# Substitutions in a Minibinder for NTF2-Related Export Protein

Target, NTF2-related export protein: MRARPNNPSIQRLRRRQEAEMDPDAVAKAFVEHYYSTFDTNRAGLANLYQESSMLTFEGQKIQGSPNIVAKLTSLPFQQCKHSITTVDCQPSGPAGGMLVFVSGNLQLSGEQHALKFSQMFHLMPTPQSSFYVLNDVFRLNYA

Starting binder, a minibinder of 85 residues: SEEREELEEFERVVDELLDRAERDPSMGELRRALRIARRIRDGEINPWLASMVLALIRRGDYETLEAVLAYALYNYERYEEEEEQ

Folding the sequences together gives this model.
Amino acid sequence: MRARPNNPSIQRLRRRQEAEMDPDAVAKAFVEHYYSTFDTNRAGLANLYQESSMLTFEGQKIQGSPNIVAKLTSLPFQQCKHSITTVDCQPSGPAGGMLVFVSGNLQLSGEQHALKFSQMFHLMPTPQSSFYVLNDVFRLNYA
Amino acid sequence: SEEREELEEFERVVDELLDRAERDPSMGELRRALRIARRIRDGEINPWLASMVLALIRRGDYETLEAVLAYALYNYERYEEEEEQ
């Protein structure tokens, strides 16, 4: 870590104010990359979840990165494509978190009609200058 | 490992593009974004974030790239302050 006595904390405080500029762009980039990874190599999502992470998938609660990734890779979605309709986002409080709500369509190979879905992510900061998914809720919308 | 290889690719791409951007005045936004990325590297960037940054670079979406990297730097600085306490 670069924590030295010579004035880096003051300069970081100034940059903190500058860094608050565009949560919508961050949410959009997250969503696009998440579903691209899901659709092409969903095992690559393992680094996005931690032991504290929870996925609720159609009502089933799953705790921790290994279990979450095992669930996602076991889904009968061998070839699928997510198409995003809407992305909304809000800061989730003073701890640097972000709520991201997604609606869209999920096309499965061999199916005539796409499935409508909604998914909520709660993103939280990590020690490695990034973020992870603390909470993840996925629902197919049958109506 | 695939994670190490992706982080090495991230570092290689960032350095190469920053060097080229220093020579090309029309690449000001990319240069600013890549300088932020270099400052984050000392904090051990998450492989998923590196993968996302590479995807944005390949698409040429430099406004989004800058926003993502500024947010990552903000999170890095927030985390560093908490460790000092």

Every structure and every outcome below is computed; none comes from a laboratory measurement.

## 1. Leu56→Ser / Glu84→Gln

The first design changes two binder residues. Leu56, in helix 3, only grazes Ala29 of the target, and Glu84, near the end of helix 4, holds no lasting target contact. Serine makes position 56 small and polar, while glutamine removes the charge at 84.

The pair is a poorer predicted binder than the starting design, which remains the parent. The model places neither new residue reliably against the target, so the contacts do not explain the drop, and the two substitutions cannot be separated.

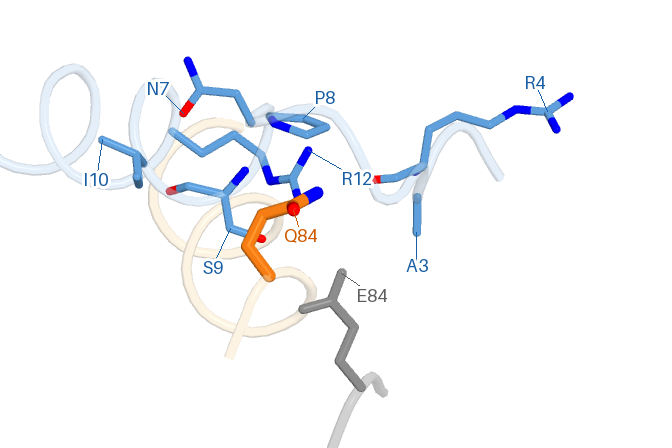
Close-up of Glu84→Gln laid onto the earlier design's pose, with the old side chain gray, the new one orange and target residues in blue, including Arg4, Asn7 and Ile10. Each close-up shows one of several predicted models, with close polar atoms joined by dashes; the text follows the consensus of the predictions, so the two can differ.

## 2. Arg39→Ala / Trp48→Phe

Arg39, in binder helix 2, has no steady partner on the target. Trp48, in helix 3, is buried among the target's Phe30, His33, Tyr34, Leu48 and Phe131. The substitutions trim the first to alanine and swap the second for a smaller aromatic ring.

This design ranks higher than the starting binder and becomes the new parent. In a shifted pose, Phe48 keeps Phe30, His33, Tyr34 and Leu48, gives up Phe131 and gains Leu45. Nearby, the binder's Pro47 now meets Asn47, Met52 reaches Phe30 and Tyr74 reaches Gly96, while Asn46 loses Ser130. A smaller ring probably still suits this greasy, aromatic pocket, but Arg39→Ala came along and may share the credit.

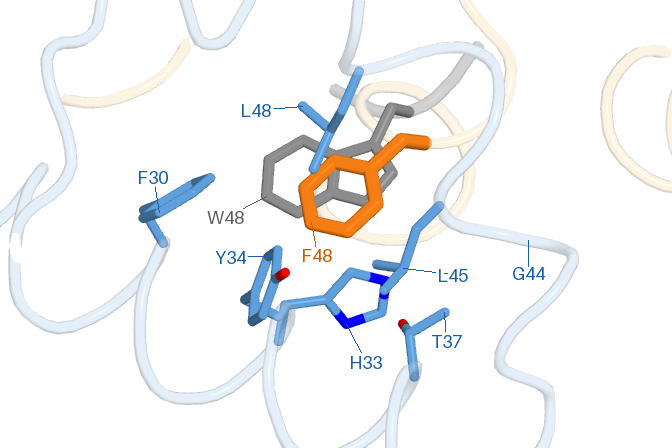
Close-up of Trp48→Phe, with target residues including Phe30, His33, Tyr34, Leu45 and Leu48.

## 3. Glu80→Leu

Glu80 sits in binder helix 4 and has no lasting target contact in the parent. Leucine exchanges its charge for a greasy side chain.

The design ranks level with the parent, which is kept. Leu80 finds no steady partner either, which fits the flat result. The pose does move: Met52 loses Ala29 and Phe30, and Tyr71 loses its hydrogen bond to the backbone of Gly96.

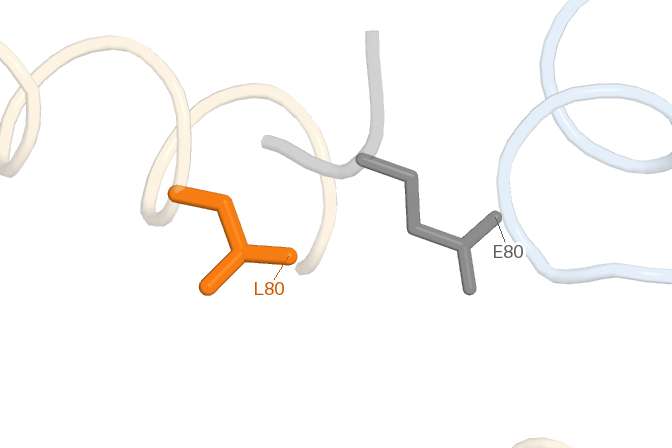
Close-up of Glu80→Leu, with the old binder laid onto the new pose; no target residue is close enough to be drawn.

## 4. Val68→Ile / Tyr71→Glu

Both residues lie in binder helix 4. Val68 lightly touches the target's Val26 and Ala29. Tyr71 is far more engaged: it packs against Met21, Val26, Met98, Leu123, Pro125 and Phe131, and its side chain hydrogen-bonds to the backbone of Gly96 and Leu123. The design enlarges the first slightly and puts a negative charge at the second.

It is predicted to destabilize the complex severely, and the parent stays. Neither new residue has a dependable modelled position. A charged glutamate is likely a poor replacement for an aromatic ring among so many nonpolar neighbors, though Val68→Ile is not ruled out as a contributor.

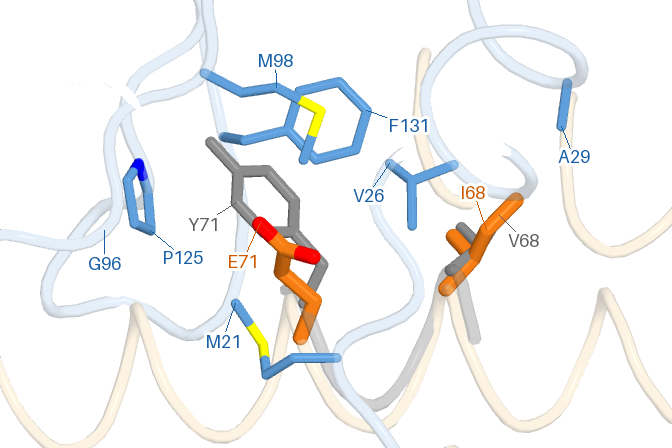
Close-up of Val68→Ile and Tyr71→Glu laid onto the earlier design's pose, with target residues including Met21, Val26, Met98, Pro125 and Phe131.

## 5. Ala70→Gly / Glu81→Lys

Ala70 and Glu81, both in binder helix 4, make no steady contact with the target. One substitution removes a methyl group; the other reverses a charge.

The result ranks lower than the parent, which carries on. Gly70 brushes Gln17 and Lys81 touches nothing firmly. Elsewhere, Met52 loses Phe30 and Tyr74 loses Gly96, while Arg78 gains a hydrogen bond to the backbone of Ala95. The binder's Glu77 also ends up near the target's Glu18, a like-charge pairing. Glycine tends to loosen helices, which may contribute, but the pair leaves the cause open.

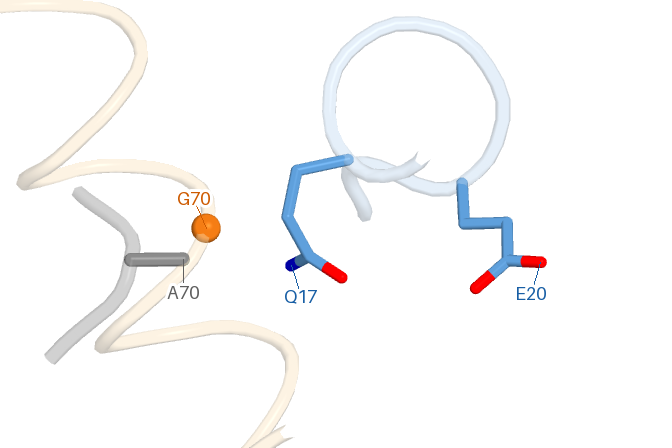
Close-up of Ala70→Gly, with the target's Gln17 and Glu20.

## 6. Gly43→Met / Glu44→Asn

These neighbors sit where binder helix 2 runs into a loop. Gly43 has no target contact, and Glu44 just reaches Gln128. The design adds a long, flexible side chain at 43 and removes a charge at 44.

Little changes in the prediction: the design is about as good a binder as the parent, and the parent is retained. Met43 and Asn44 both touch Gln128 only lightly, in keeping with an edge position that contributes little. The pose shifts, and the binder's Glu77 comes to rest against Arg14.

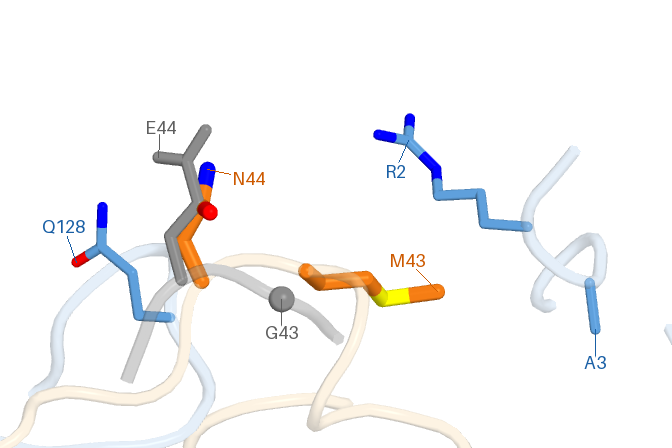
Close-up of Gly43→Met and Glu44→Asn, with the target's Arg2, Ala3 and Gln128.

## 7. Asn75→Leu

Asn75, in binder helix 4, packs against Pro125 of the target. Leucine is similar in size but fully nonpolar.

The design is a poorer predicted binder, so the parent stands. Leu75 still packs against Pro125, meaning the local contact survives. The recorded losses are in helix 3, where Phe48 gives up Leu45 and Met52 gives up Phe30. Why a change at 75 should be felt there is not clear from the contacts.

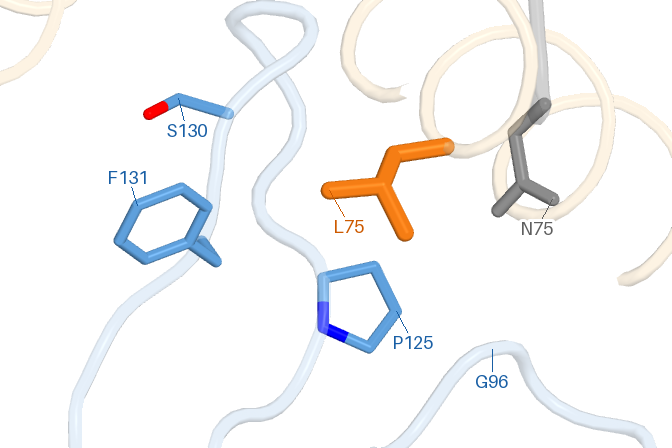
Close-up of Asn75→Leu, with the old binder laid onto the new pose and the target's Gly96, Pro125, Ser130 and Phe131.

## 8. Asn75→Gln / Glu77→Ser

Here Asn75, against Pro125, is lengthened by one carbon while keeping its amide. Two residues along helix 4, Glu77 packs on the target's Arg16 and forms a salt bridge with it; serine is shorter and uncharged.

This design also ranks below the parent, which is unchanged. Gln75 holds on to Pro125, but Ser77 merely grazes Gln17. Serine cannot form a salt bridge, a likely part of the cost, even though the binder's Glu81 picks up one with Arg14. Tyr74 also loses Gly96. The two substitutions are not separated here.

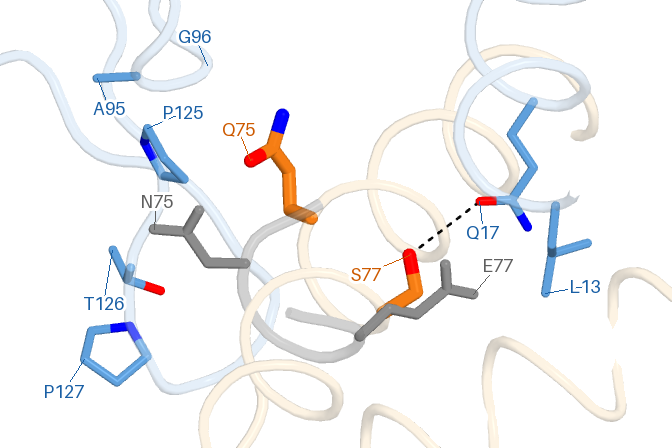
Close-up of Asn75→Gln and Glu77→Ser, with target residues including Leu13, Gln17, Gly96 and Pro125.

## 9. Ala72→Asn / Arg78→Gln

Ala72 lightly touches Thr126, Ser129 and Ser130 of the target, and Arg78 lightly touches Pro94. Both are in binder helix 4. The substitutions add a polar amide at 72 and remove a positive charge at 78.

The pair is predicted to destabilize the complex, and the parent is kept. Asn72 grazes Ser129, Ser130 and Phe131, while Gln78 moves over to brush Arg14. The pose shifts and Tyr74 loses Gly96. With such faint contacts before and after, the structure offers no firm reason.

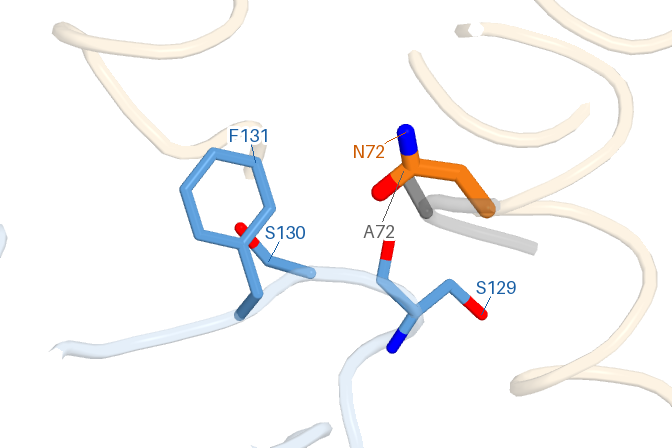
Close-up of Ala72→Asn, with the target's Ser129, Ser130 and Phe131.

## 10. Tyr71→Met

Tyr71 is tested by itself. In the parent it packs on the target's Met21, Val26, Met98, Leu123, Pro125 and Phe131 and hydrogen-bonds to the backbone of Gly96 and Leu123. Methionine is nonpolar and flexible, without a ring or hydroxyl.

The design ranks lower, and the parent continues. Met71 retains only Val26 and Phe131; Phe48 also loses Leu45, and Tyr74 loses Gly96. Greasiness alone apparently does not replace tyrosine's combination of aromatic bulk and hydrogen bonding.

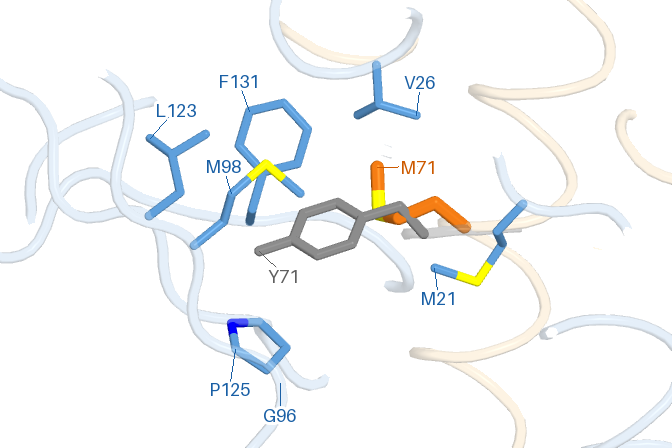
Close-up of Tyr71→Met, with target residues including Met21, Val26, Gly96, Met98 and Phe131.

## 11. Ile40→Leu / Phe48→Leu

Ile40, in binder helix 2, packs on Ser129 of the target. Phe48, in helix 3, fills the pocket of Phe30, His33, Tyr34, Leu45 and Leu48. Both become leucine.

The predicted binding falls sharply, and the parent remains in place. No reliable placement emerges for either leucine. Losing the aromatic ring at 48 is a plausible cause, since its neighbors are largely aromatic, but this design alone cannot separate that from the change at 40.

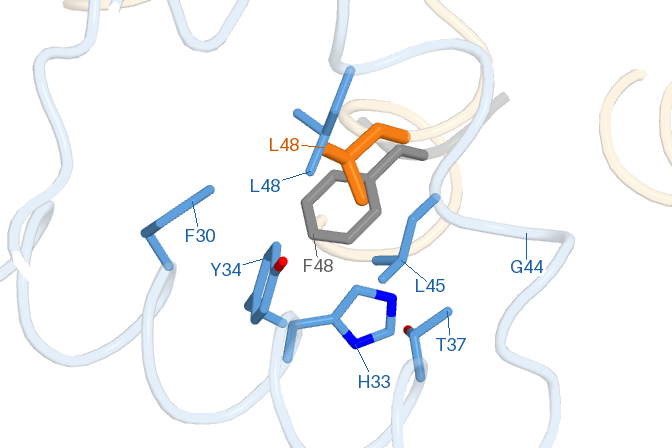
Close-up of Phe48→Leu laid onto the earlier design's pose, with target residues including Phe30, His33, Tyr34, Leu45 and Leu48.

## 12. Ala70→Arg / Tyr71→Ile

Ala70 has no steady target contact, whereas its neighbor Tyr71 has the broad set described above. The design puts a long positive side chain at 70 and a branched aliphatic one at 71.

It is a far poorer predicted binder, and the parent is not replaced. The model is unsure where both residues sit. Isoleucine lacks tyrosine's ring and hydroxyl, and arginine adds positive charge near the target's Arg16; either could hurt, and the pair does not say which.

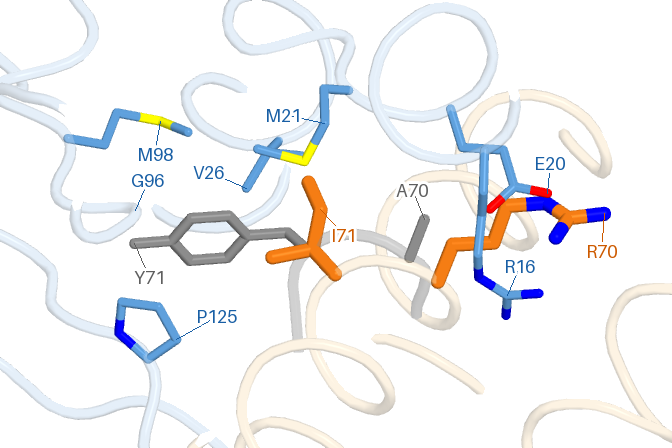
Close-up of Ala70→Arg and Tyr71→Ile laid onto the earlier design's pose, with target residues including Arg16, Glu20, Met21 and Val26.

## 13. Glu77→Ala

Glu77 packs on the target's Arg16 and pairs with it in a salt bridge. Alanine removes both charge and reach.

The design ranks below the parent, which goes forward unchanged. Ala77 has no lasting contact, the pose shifts, and Tyr74 loses Gly96. The missing salt bridge is the likeliest reason, and here no second substitution clouds the reading.

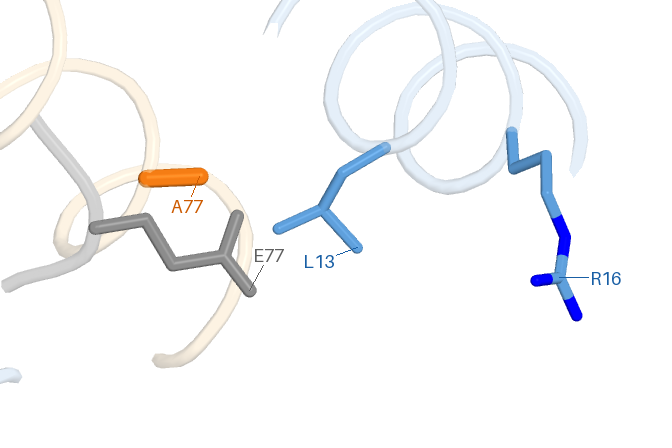
Close-up of Glu77→Ala, with the target's Leu13 and Arg16.

## 14. Ala70→Glu

Ala70, still without a steady target contact, is replaced by glutamate, which is longer and negatively charged.

This single substitution is predicted to stabilize the complex by a large margin, and the design becomes the parent. Glu70 packs on the target's Arg16 and Met21 and forms a salt bridge with Arg16, so opposite charge is the probable source of the gain. In the shifted pose, Arg32 packs on Arg16, Phe48 on Phe131 and Leu73 on Leu13. There are losses too: Met52 from Phe30, Tyr71 from Phe131 and Tyr74 from Gly96.

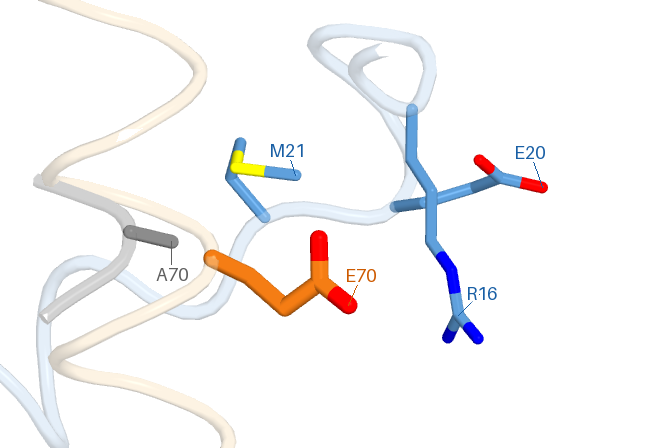
Close-up of Ala70→Glu, with the target's Arg16, Glu20 and Met21.

## 15. Ile40→Leu / Leu49→Phe

In the new parent, Ile40 lightly touches the target's Asn7, Ile10 and Gln128, and Leu49, in helix 3, packs on Ser129. The design changes the branching at 40 and brings in an aromatic ring at 49.

It is a better predicted binder and takes over as the parent. Leu40 now packs on Ile10 and Ser129, Phe49 packs on Ser130, and Val68 settles on Val26. Fuller nonpolar packing may account for the improvement, with the credit shared between the two.

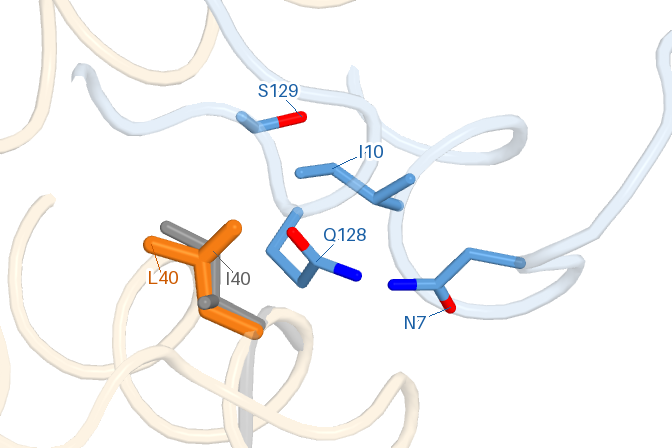
Close-up of Ile40→Leu, with the target's Asn7, Ile10, Gln128 and Ser129.

## 16. Glu70→Lys / Glu82→Leu

Glu70 packs on the target's Arg16 and Met21 and has its salt bridge with Arg16. Glu82, farther along helix 4, packs on Ala95. Lysine reverses the charge at 70; leucine removes it at 82.

The design ranks far lower, and the parent holds. Neither new residue keeps a steady contact. The binder's Glu29 loses its salt bridge with Arg16, and Arg32 loses both its packing on Arg16 and its hydrogen bond to the backbone of Arg14; Glu44 gains Gln128. Positive lysine near positive Arg16 is a likely problem, though Glu82→Leu may add to it.

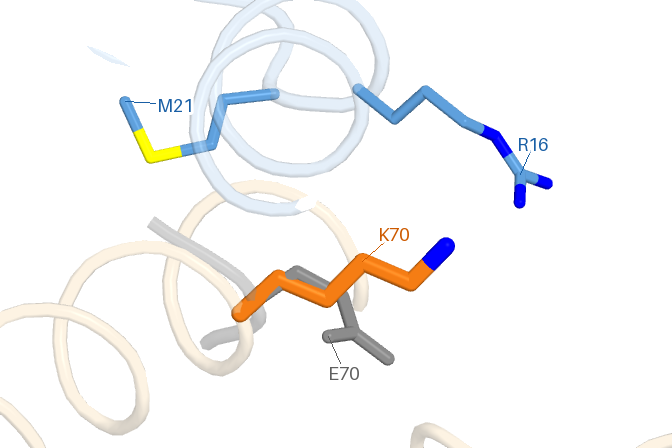
Close-up of Glu70→Lys, with the target's Arg16 and Met21.

## 17. Glu2→Gln / Glu70→Ala

Glu2, in binder helix 1, grazes the target's Asn41, and Glu70 keeps its packing and salt bridge at Arg16. Glutamine neutralizes the first; alanine shortens and neutralizes the second.

The pair is a poorer predicted binder, and the parent stays. Gln2 touches Asn41 just as lightly as before, while Ala70 rests on Glu20 instead. Asp42 loses Ser9 and Leu73 loses Arg15, though Tyr71 regains Phe131. The lost salt bridge at 70 is the more visible change.

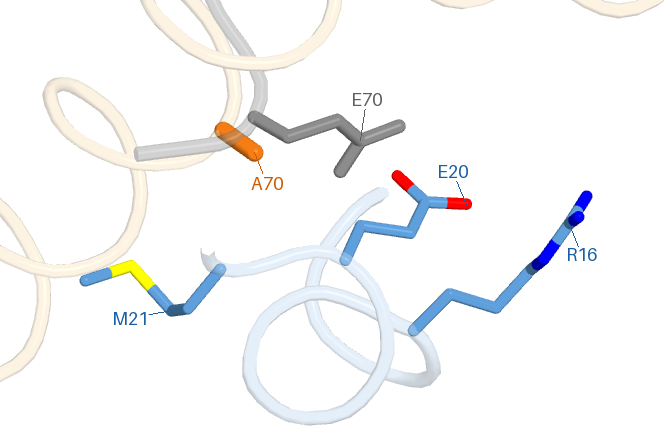
Close-up of Glu70→Ala, with the target's Arg16, Glu20 and Met21.

## 18. Phe48→Ile / Glu82→Gln

Phe48 packs on the target's Phe30, His33, Tyr34, Leu45 and Leu48, and Glu82 packs on Ala95. Isoleucine is nonpolar but not aromatic; glutamine is close in size to glutamate but neutral.

The design ranks lower, leaving the parent as it was. Ile48 keeps Leu45 and Leu48 and adds Asn47, but loses all three aromatic-ring partners. Gln82 has no steady contact. Leu40, Asp42 and Val68 also lose their packing on Ile10, Ser9 and Val26. The missing ring at 48 probably matters, with some doubt because of the change at 82.

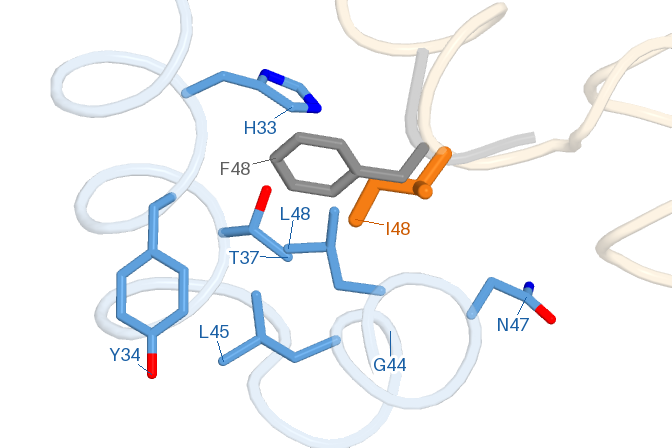
Close-up of Phe48→Ile, with target residues including His33, Tyr34, Leu45, Asn47 and Leu48.

## 19. Glu29→Leu / Arg32→Thr

Both residues are in binder helix 2. Glu29 forms a salt bridge with the target's Arg16. Arg32 hydrogen-bonds to the backbone of Arg14 and packs on Arg16 despite the like charge. Leucine and threonine are both uncharged.

The complex is predicted to be strongly destabilized, and the parent is kept. Neither new residue holds a steady contact. As the pose shifts, Ile36 loses Leu13, and Ala39 loses its packing on Ser9 and its backbone hydrogen bond to Asn7. New hydrogen bonds from Arg78 and Tyr79 to the backbone of Ala95 and Pro125 do not compensate. Losing the Glu29 salt bridge is a likely factor, but the share of each substitution is unknown.

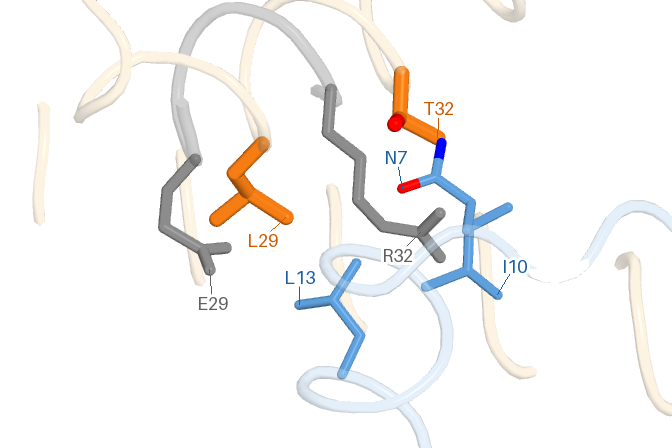
Close-up of Glu29→Leu and Arg32→Thr, with the old binder laid onto the new pose and the target's Asn7, Ile10 and Leu13.

## The best design

The best design is the parent from section 15. It carries Arg39→Ala, Ile40→Leu, Trp48→Phe, Leu49→Phe and Ala70→Glu, and ranks far above the starting binder in the predictions.

Final binder: SEEREELEEFERVVDELLDRAERDPSMGELRRALRIARALRDGEINPFFASMVLALIRRGDYETLEAVLEYALYNYERYEEEEEQ

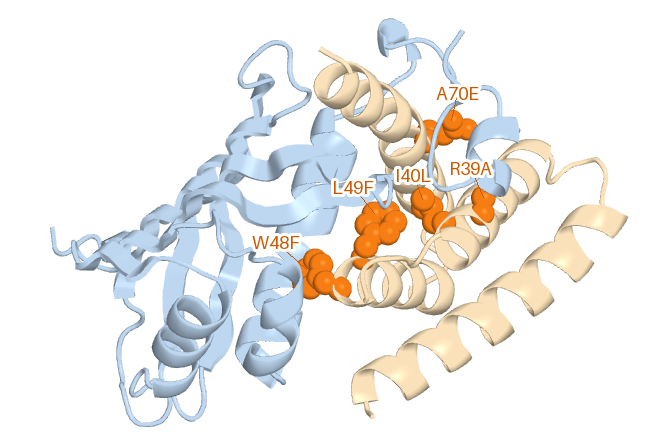
The whole final complex, target in pale blue and binder in pale orange, with side chains that differ from the start shown as orange spheres.

## What this target wants from a binder

The predictions favor negative charge facing the target's Arg16. Position 70 gives the clearest case: glutamate alone brings a large gain, while alanine, glycine, arginine and lysine all appear in lower-ranked designs, the last three only alongside other substitutions. Glutamate is also favored at 77, where alanine alone ranks lower; in the final model it pairs with Arg15. Glu29 and Arg32 look worth keeping together, since they were only tested as a pair.

At position 71, tyrosine is favored. Methionine alone is worse, and the glutamate and isoleucine designs, each with a second change, are much worse. At 48, the predictions favor an aromatic side chain for the pocket around Phe30, His33 and Tyr34. Phenylalanine is in the best design, while leucine and isoleucine appear in weaker ones. Leu40 also occurs in the best design, which points more toward position 48 as the trouble in the double-leucine design, without proving it. Phenylalanine at 49 and leucine at 40 are favored as a pair.

Asparagine is the best residue tried at 75, although its advantage over leucine is unexplained. Positions 43 and 44 tolerate change, as did 80 in an earlier parent. In the final model, however, Glu80 forms a salt bridge with Arg4, so that freedom may no longer apply.

What the predictions advise against is positive charge at 70, loss of the acidic residues near Arg16, and aliphatic or charged replacements for the aromatic residues at 48 and 71.